Shaping a nanobody against an Enterococcus cecorum DUF234 protein

The starting design is a 121-residue nanobody set against a DUF234 domain-containing protein from Enterococcus cecorum, possibly just one domain of it. Every structure and every effect on binding here is computed, not measured.

Target: MGSIFEKICTEYLWERLLQNDLSFSFLDLASWWGKNPQTKKQEGIDIMGTFGHTSVFGECKWKNELVDTPVLDQLIHRSQMFPYVDNHYFLFSKTGFTLACQERAEQLDNVELVTLLIFLRICLKFNFAKSCLLC

Starting nanobody: QVQLVESGGGLVQPGGSLRLSCAASGITGPPRSVGWYRQAPGKQRELVARSLSPYKLKYADSVKGRFTISRDNDKSTVYLQMNSLKPEDTAVYYCNINLRDPDTVEDYDSWGQGTQVTVSS

The predicted pose of the binder on its target:
């Protein structure tokens, strides 16, 4: 289910881009794995996309537990391995986010929190004329 | 060059509604953010509403629940729906668009000339 959810989250970002619904662009979206030069440990990023000085970083959580602030902070920390200056962060959750995570994300202009309900809204908005994996 | 033209202002009685529009031209990509500010005589310009995306909106406390910002990127237009208007909402309303210079990676603001909103019985 995790890799299927990551594919759904990837499609969400492509749909946002195609609908002119983002303030930035990317050329590709893929997972990333590698050694963090600061920690010397293998780390992963579920979704990463870049264009010029801009990048997008996504973390996808298909769990029954609410996603909390450390997940956001870890994603932001991992992004610091890369030289981009215009970073955008998306957390995707099956069940939603804790109040603390919501408040943390609200303080940041470059973070969006996405739940399954938002997926359904996007599917309904576009699905009358388009095929969509989320539906 | 980027140009912003506000419209939809006017005179309205308390409790009434207005919809402000801001038509943008000369934009070569989606804005970083869009917003509405207002300035009453003798006061500093203040934020009314700001949109970083359709899913990330900020409002001044004085307008929460009464005003709604939206945008149509296909038409390059920003809207402010103002309901339950009060005399203290009387001000010149300015459209703002924040843009990214692709060469310098620096953000910059573009401003409209403003549209007058007057709420008076």
């Amino acid at each position: 289910m995790g890799s299927i959810f990551e594919k759904i989250c990837t499609e969400y970002l492509w749909e946002r881009l195609l609908q002119n619904d983002l303030s930035f662009s990317f050329l590709d979206l893929a997972s990333w794995w590698g050694k963090n030069p600061q920690t010397k440990k293998q780390e992963g990023i579920d979704i990463m996309g870049t264009f010029g000085h801009t990048s997008v970083f996504g973390e996808c959580k298909w769990k029954n537990e609410l996603v909390d602030t450390p997940v956001l902070d870890q994603l932001i920390h991992r992004s610091q391995m890369f030289p981009y200056v215009d970073n955008h962060y998306f957390l995707f959750s099956k069940t939603g986010f804790t109040l603390a995570c919501q408040e943390r994300a609200e303080q940041l202009d470059n973070v969006e929190l996405v739940t399954l309900l938002i997926f359904l809204r996007i599917c309904l908005k576009f699905n009358f004329a388009k095929s969509c994996l989320l539906c | 060059q980027v140009q912003l033209v506000e419209s939809g202002g006017g005179l309205v009685q308390p409790g009434g509604s207005l919809r402000l529009s801001c038509a943008a031209s000369g934009i070569t990509g989606p804005p970083r953010s869009v917003g509405w500010y207002r300035q009453a005589p003798g006061k500093q310009r203040e934020l009314v509403a700001r949109s970083l995306s359709p899913y990330k909106l900020k409002y001044a406390d004085s307008v929460k629940g009464r005003f709604t910002i939206s945008r149509d990127n296909d038409k390059s237009t920003v809207y402010l729906q103002m309901n339950s208007l009060k005399p203290e909402d009387t001000a010149v309303y300015y459209c703002n668009i924040n843009l990214r210079d692709p060469d310098t990676v620096e953000d910059y603001d573009s401003w409209g000339q403003g549209t007058q909103v007057t709420v008076s019985s």

Numbering is sequential along each chain rather than by an antibody scheme. The binder's CDR2 lies across target R16, D21, I122 and the stretch from A105 to E112. CDR1 reaches target L22, S23, D86 and H88, CDR3 meets target H53, V85 and D86, and framework N73 hydrogen-bonds to the target's N20 backbone. Each trial alters the incumbent, the best design so far, and all substitutions are in the binder.

Problem 1. S53 in CDR2 hydrogen-bonds to target E112, while R100 in CDR3 rests against target D86 and pairs with its charge. What does S53N+R100A do?

Solution. It is predicted to weaken binding greatly, leaving no reliable pose. Alanine cannot form the salt bridge and asparagine may fit the serine's site poorly, but their effects cannot be separated.

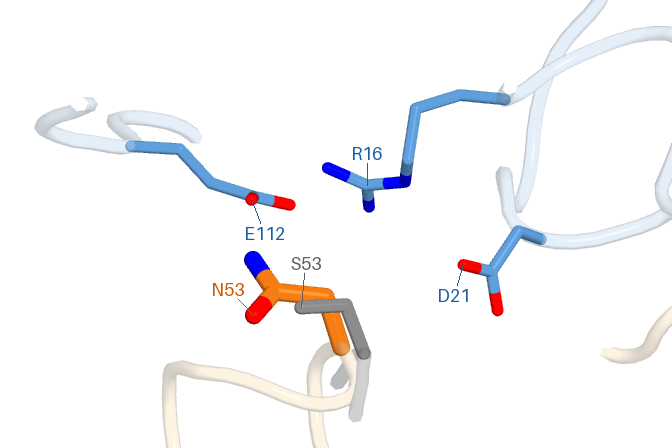
S53N overlaid on the incumbent's pose near target R16, D21 and E112, with old side chains gray, new ones orange and target residues blue. Dashes in these pictures mark polar contacts in a single prediction; some don't hold up in repeat predictions, and the text doesn't count them.

Problem 2. In CDR1, P30 lies against target L22 and S23, and R32 binds target D86 and H88. K58 in CDR2 pairs with target D109. How does P30Q+R32T+K58R fare?

Solution. Predicted binding is far weaker, with no settled placement. Threonine lacks arginine's charge and reach, a plausible cause among three simultaneous changes.

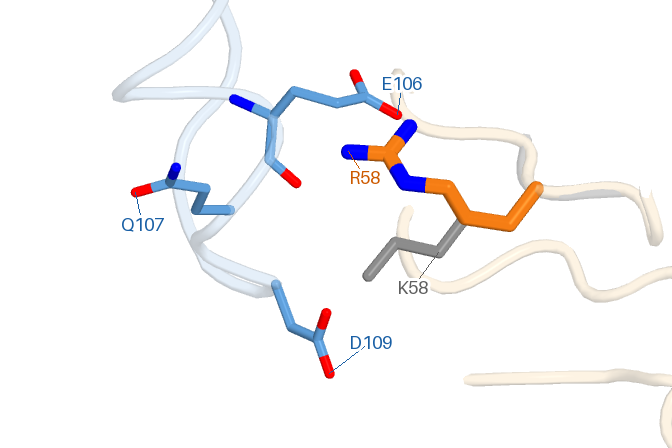
K58R overlaid on the incumbent's pose near target E106, Q107 and D109.

Problem 3. P31 in CDR1 grazes target S23, while K58 and R100 form salt bridges to target D109 and D86. What follows from P31Q+K58H+R100N?

Solution. The trio is predicted to impair binding severely, and the pose becomes uncertain. Removing two positive charges that face acidic residues may contribute.

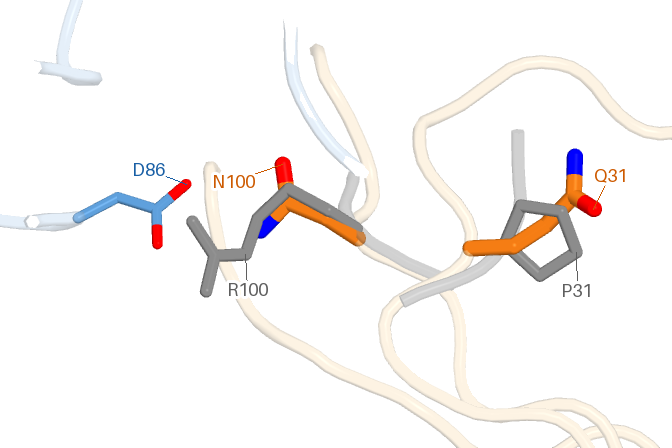
P31Q and R100N overlaid on the incumbent's pose, with target D86.

Problem 4. P54 in CDR2 sits against target D21, and R100 pairs with target D86. What is the effect of P54S+R100F?

Solution. Predicted binding is stronger, and this becomes the incumbent. S54 hydrogen-bonds to target D21, while F100 keeps contact with target D86 without a salt bridge. Serine offers a hydroxyl and a backbone NH that proline lacks, which could suit the carboxylate, though neither substitution is tested alone.

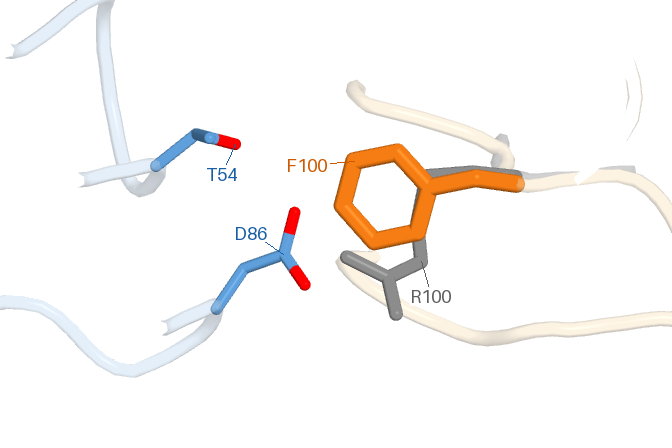
R100F beside target T54 and D86.

Problem 5. D107 in CDR3 has no lasting contact with the target. Does D107E matter?

Solution. Predicted binding is essentially unchanged, so the incumbent stays. Glutamate keeps the charge and likewise finds no steady partner.

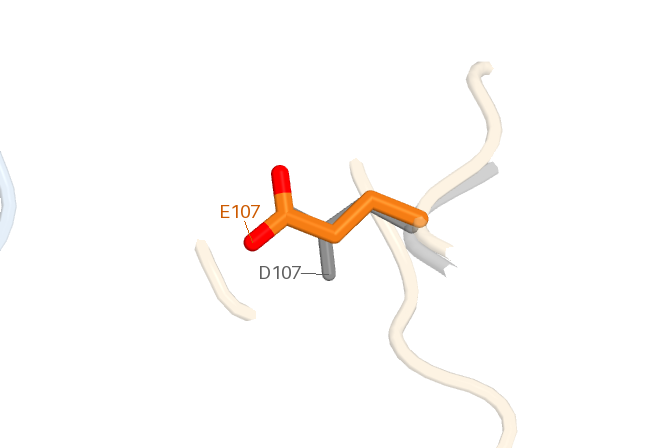
D107E, with no target residue near enough to draw.

Problem 6. K58 now bonds to the target's E106 backbone as well as pairing with its D109. What happens with K58P?

Solution. It is predicted to weaken binding sharply, and no dependable pose emerges. Proline can make neither interaction and may also distort the binder's backbone.

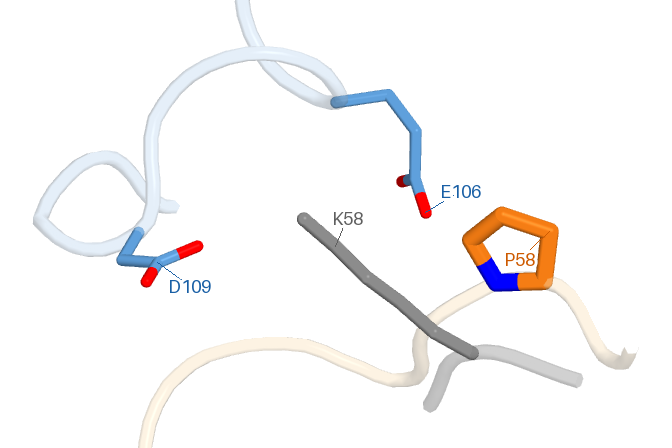
K58P overlaid on the incumbent's pose near target E106 and D109.

Problem 7. Y55 in CDR2 leans on target R16, I118 and I122, while N98 in CDR3 has no regular partner there. How does Y55Q+N98K compare?

Solution. The pair is predicted to improve binding and is kept. Q55 still meets both target isoleucines, and K98 makes no steady contact. The ring seems dispensable, but the contacts do not explain the gain.

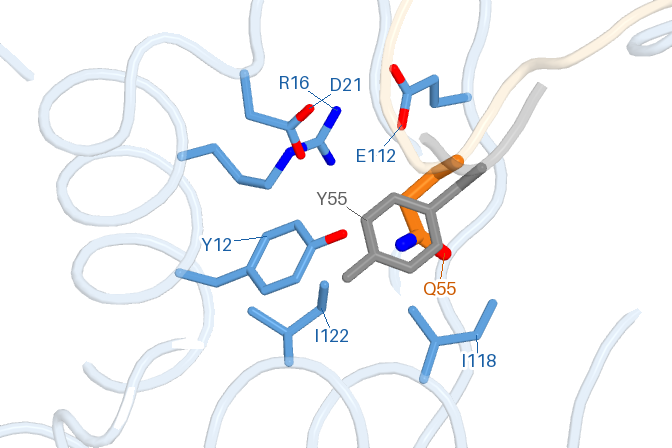
Y55Q among target Y12, R16, D21, E112, I118 and I122.

Problem 8. P31 brushes target L22 and S23, R32 binds the target's D86 and S23 backbone, and S54 hydrogen-bonds to target D21. What comes of P31L+R32S+S54D?

Solution. Predicted binding is much weaker, without a trustworthy pose. Serine gives up the salt bridge at 32, and aspartate at 54 would face a like charge. Either could be costly.

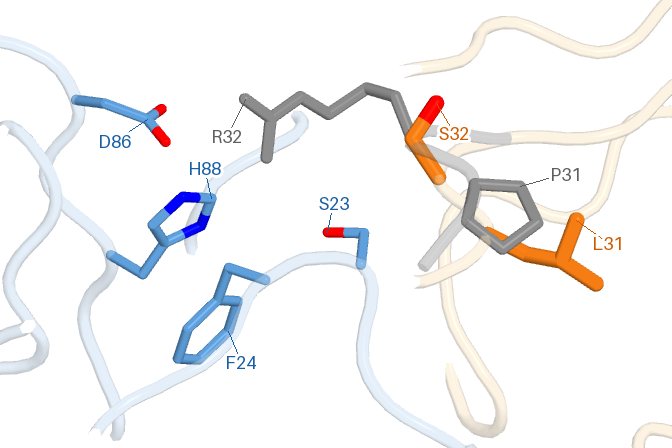
R32S and P31L overlaid on the incumbent's pose near target S23, F24, D86 and H88.

Problem 9. S54 holds target D21 through side chain and backbone, and F100 rests on target D86. What does S54K+F100R do?

Solution. Although both new charges could complement these acids, it is predicted to impair binding heavily, and the placement is unresolved. The starting design accommodates R100, so suspicion falls on lysine, perhaps too long or repelled by target R16.

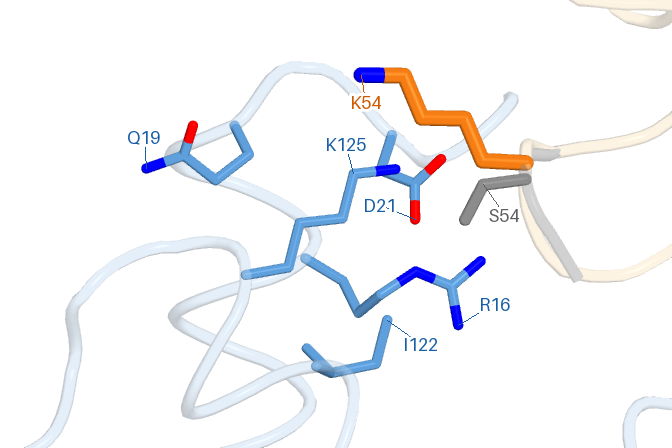
S54K with target R16, Q19, D21, I122 and K125.

Problem 10. L99 in CDR3 makes no persistent target contact. What is the result of L99R?

Solution. It is predicted to strengthen binding, giving a new incumbent. R99 has no steady partner either, but binder P102 now meets target F51 and forms a backbone-to-backbone hydrogen bond with target H53. The effect may be indirect, through the shape of CDR3. Binder K58 loses its salt bridge to target D109, so that pairing appears optional.

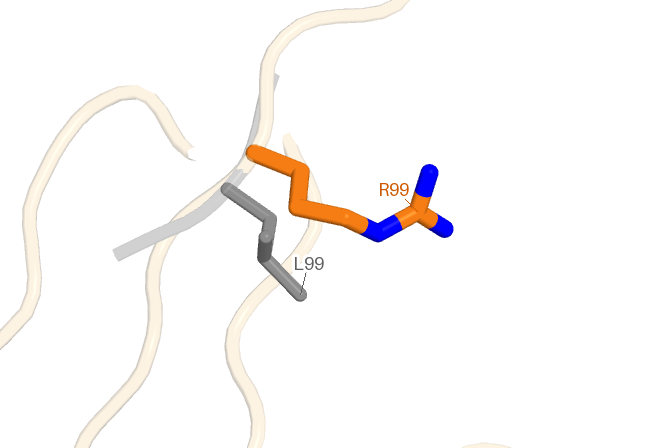
L99R, with no target residue within drawing range.

Problem 11. L52 in CDR2 lies against target D109, whereas G29 in CDR1 and D107 have no stable target contacts. How does G29F+L52W+D107E perform?

Solution. Predicted binding is stronger, and all three are carried forward. W52 covers target D109, F29 skims target N20, and E107 stays free. Binder P30 shifts from target S23 and F24 to N20, R32 trades the target's S23 backbone for H88, and Q55 gains target R16. D107E made no difference earlier, so the added aromatic bulk is the likelier cause.

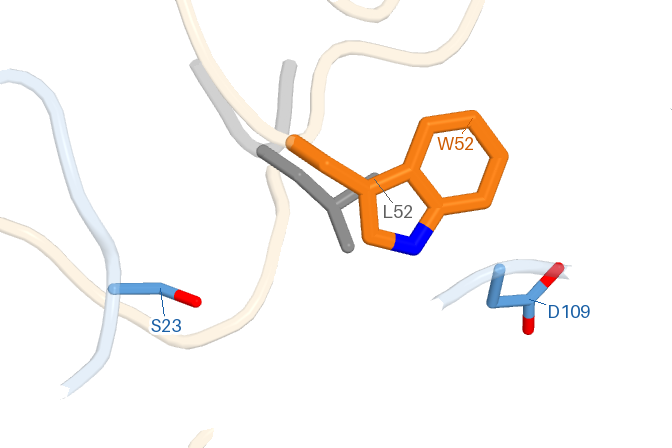
L52W with target S23 and D109.

Problem 12. R32 binds target D86 and H88. K56 in CDR2 hydrogen-bonds to the backbone of target A105, L108 and V111, and nestles against its D109, V111 and E112. What about R32K+K56R?

Solution. The exchange is predicted to weaken binding. K32 keeps target D86 but loses H88. R56 bonds to the target backbone at E106, L108 and V111 without lysine's snug fit. Elsewhere, binder W52 gains a hydrogen bond to target D109, S53 leaves target D21, and E107 nears the like charge of target D86. Shape probably matters as well as charge.

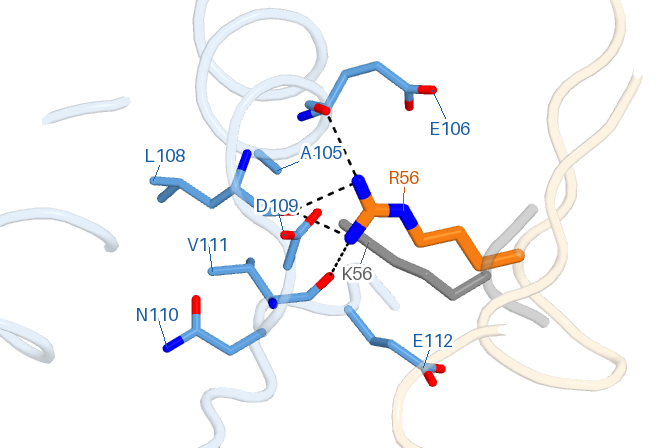
K56R beside target A105, E106 and L108 through E112.

Problem 13. S54 hydrogen-bonds twice to target D21. What is the effect of S54G?

Solution. Predicted binding is far weaker. G54 only grazes target R16, D21 and E112. Binder P30 and K56 pick up contacts, but S53 and Q55 both lose target R16. Proline was tolerated here without those bonds, so glycine's flexibility may add to the cost of losing them.

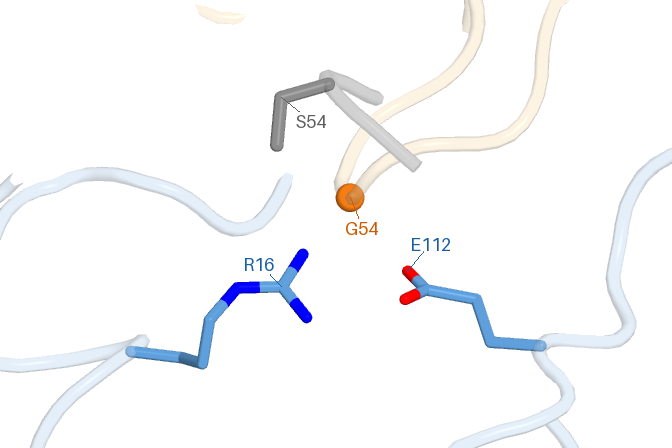
S54G near target R16 and E112, with the earlier binder overlaid on the new pose.

Problem 14. P30 rests on target N20, and K56 bonds to the target backbone at A105, L108 and V111. Where does P30T+K56R lead?

Solution. It is predicted to impair binding greatly, with no credible pose. This second setback involving R56 suggests that lysine fits better, though losing the proline could also loosen CDR1.

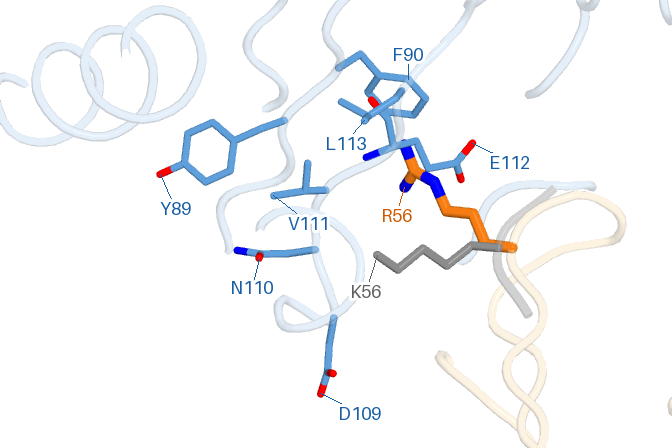
K56R overlaid on the incumbent's pose near target Y89, F90 and D109 through L113.

Problem 15. S53 hydrogen-bonds to target R16 and E112 and touches its D21, while K56 holds the same backbone site. How does S53Q+K56I fare?

Solution. Predicted binding is much weaker, and the binder finds no clear position. Isoleucine's side chain cannot donate hydrogen bonds, and glutamine may crowd the serine's niche.

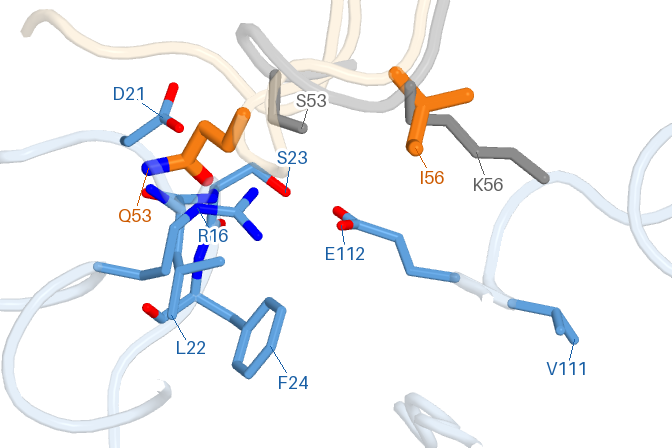
K56I and S53Q overlaid on the incumbent's pose near target R16, D21 through F24, V111 and E112.

Problem 16. P31 makes only glancing contact with target S23. What does P31L do?

Solution. It is predicted to weaken binding. L31 grazes the same residue, but binder P30 loses target N20, suggesting that proline helps by shaping the loop.

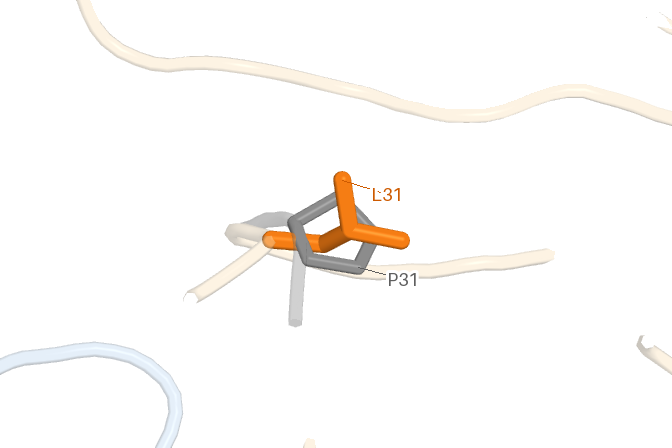
P31L, with no target residue close enough to show.

The best design comes from trial 11 and carries G29F+L52W+P54S+Y55Q+N98K+L99R+R100F+D107E. Its modelled interface is confident, and its predicted binding is far stronger than the starting design's.

Final nanobody: QVQLVESGGGLVQPGGSLRLSCAASGITFPPRSVGWYRQAPGKQRELVARSWSSQKLKYADSVKGRFTISRDNDKSTVYLQMNSLKPEDTAVYYCNIKRFDPDTVEEYDSWGQGTQVTVSS

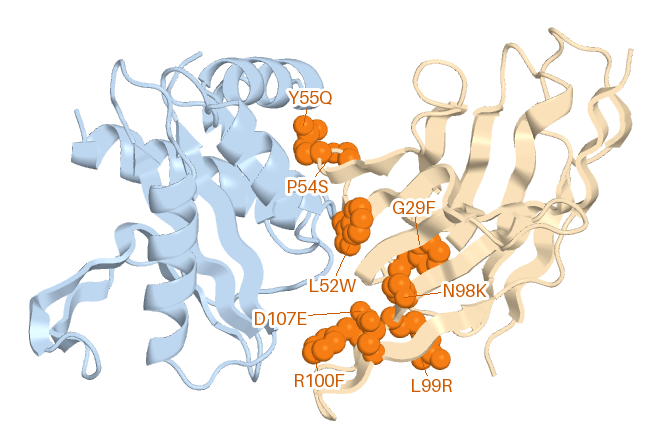
The final complex, with the target pale blue, the binder pale orange and the changed side chains as orange spheres.

For this target, the predictions favor an interface centred on binder CDR2: small serines at 53 and 54 to hydrogen-bond with target R16, E112 and D21, and lysine at 56 to reach the target's backbone carbonyls at A105, L108 and V111. Tryptophan at 52 over target D109 and glutamine at 55 against target R16 fit too, although both arrive with other substitutions.

Around that core, they favor binder R32 for target D86 and H88, prolines at 30 and 31 to shape CDR1, and arginine at 99, apparently for its effect on CDR3. Binder F100 on target D86, V105 on target H53 and V85, and N73 on the target's N20 backbone complete the interface.

In the binder, the predictions argue against glycine at 54, proline at 58 and leucine at 31, each tested alone. On evidence from combined substitutions only, they also discourage enlarging S53, putting a charge at 54, or replacing R32 or K56, even with another basic residue.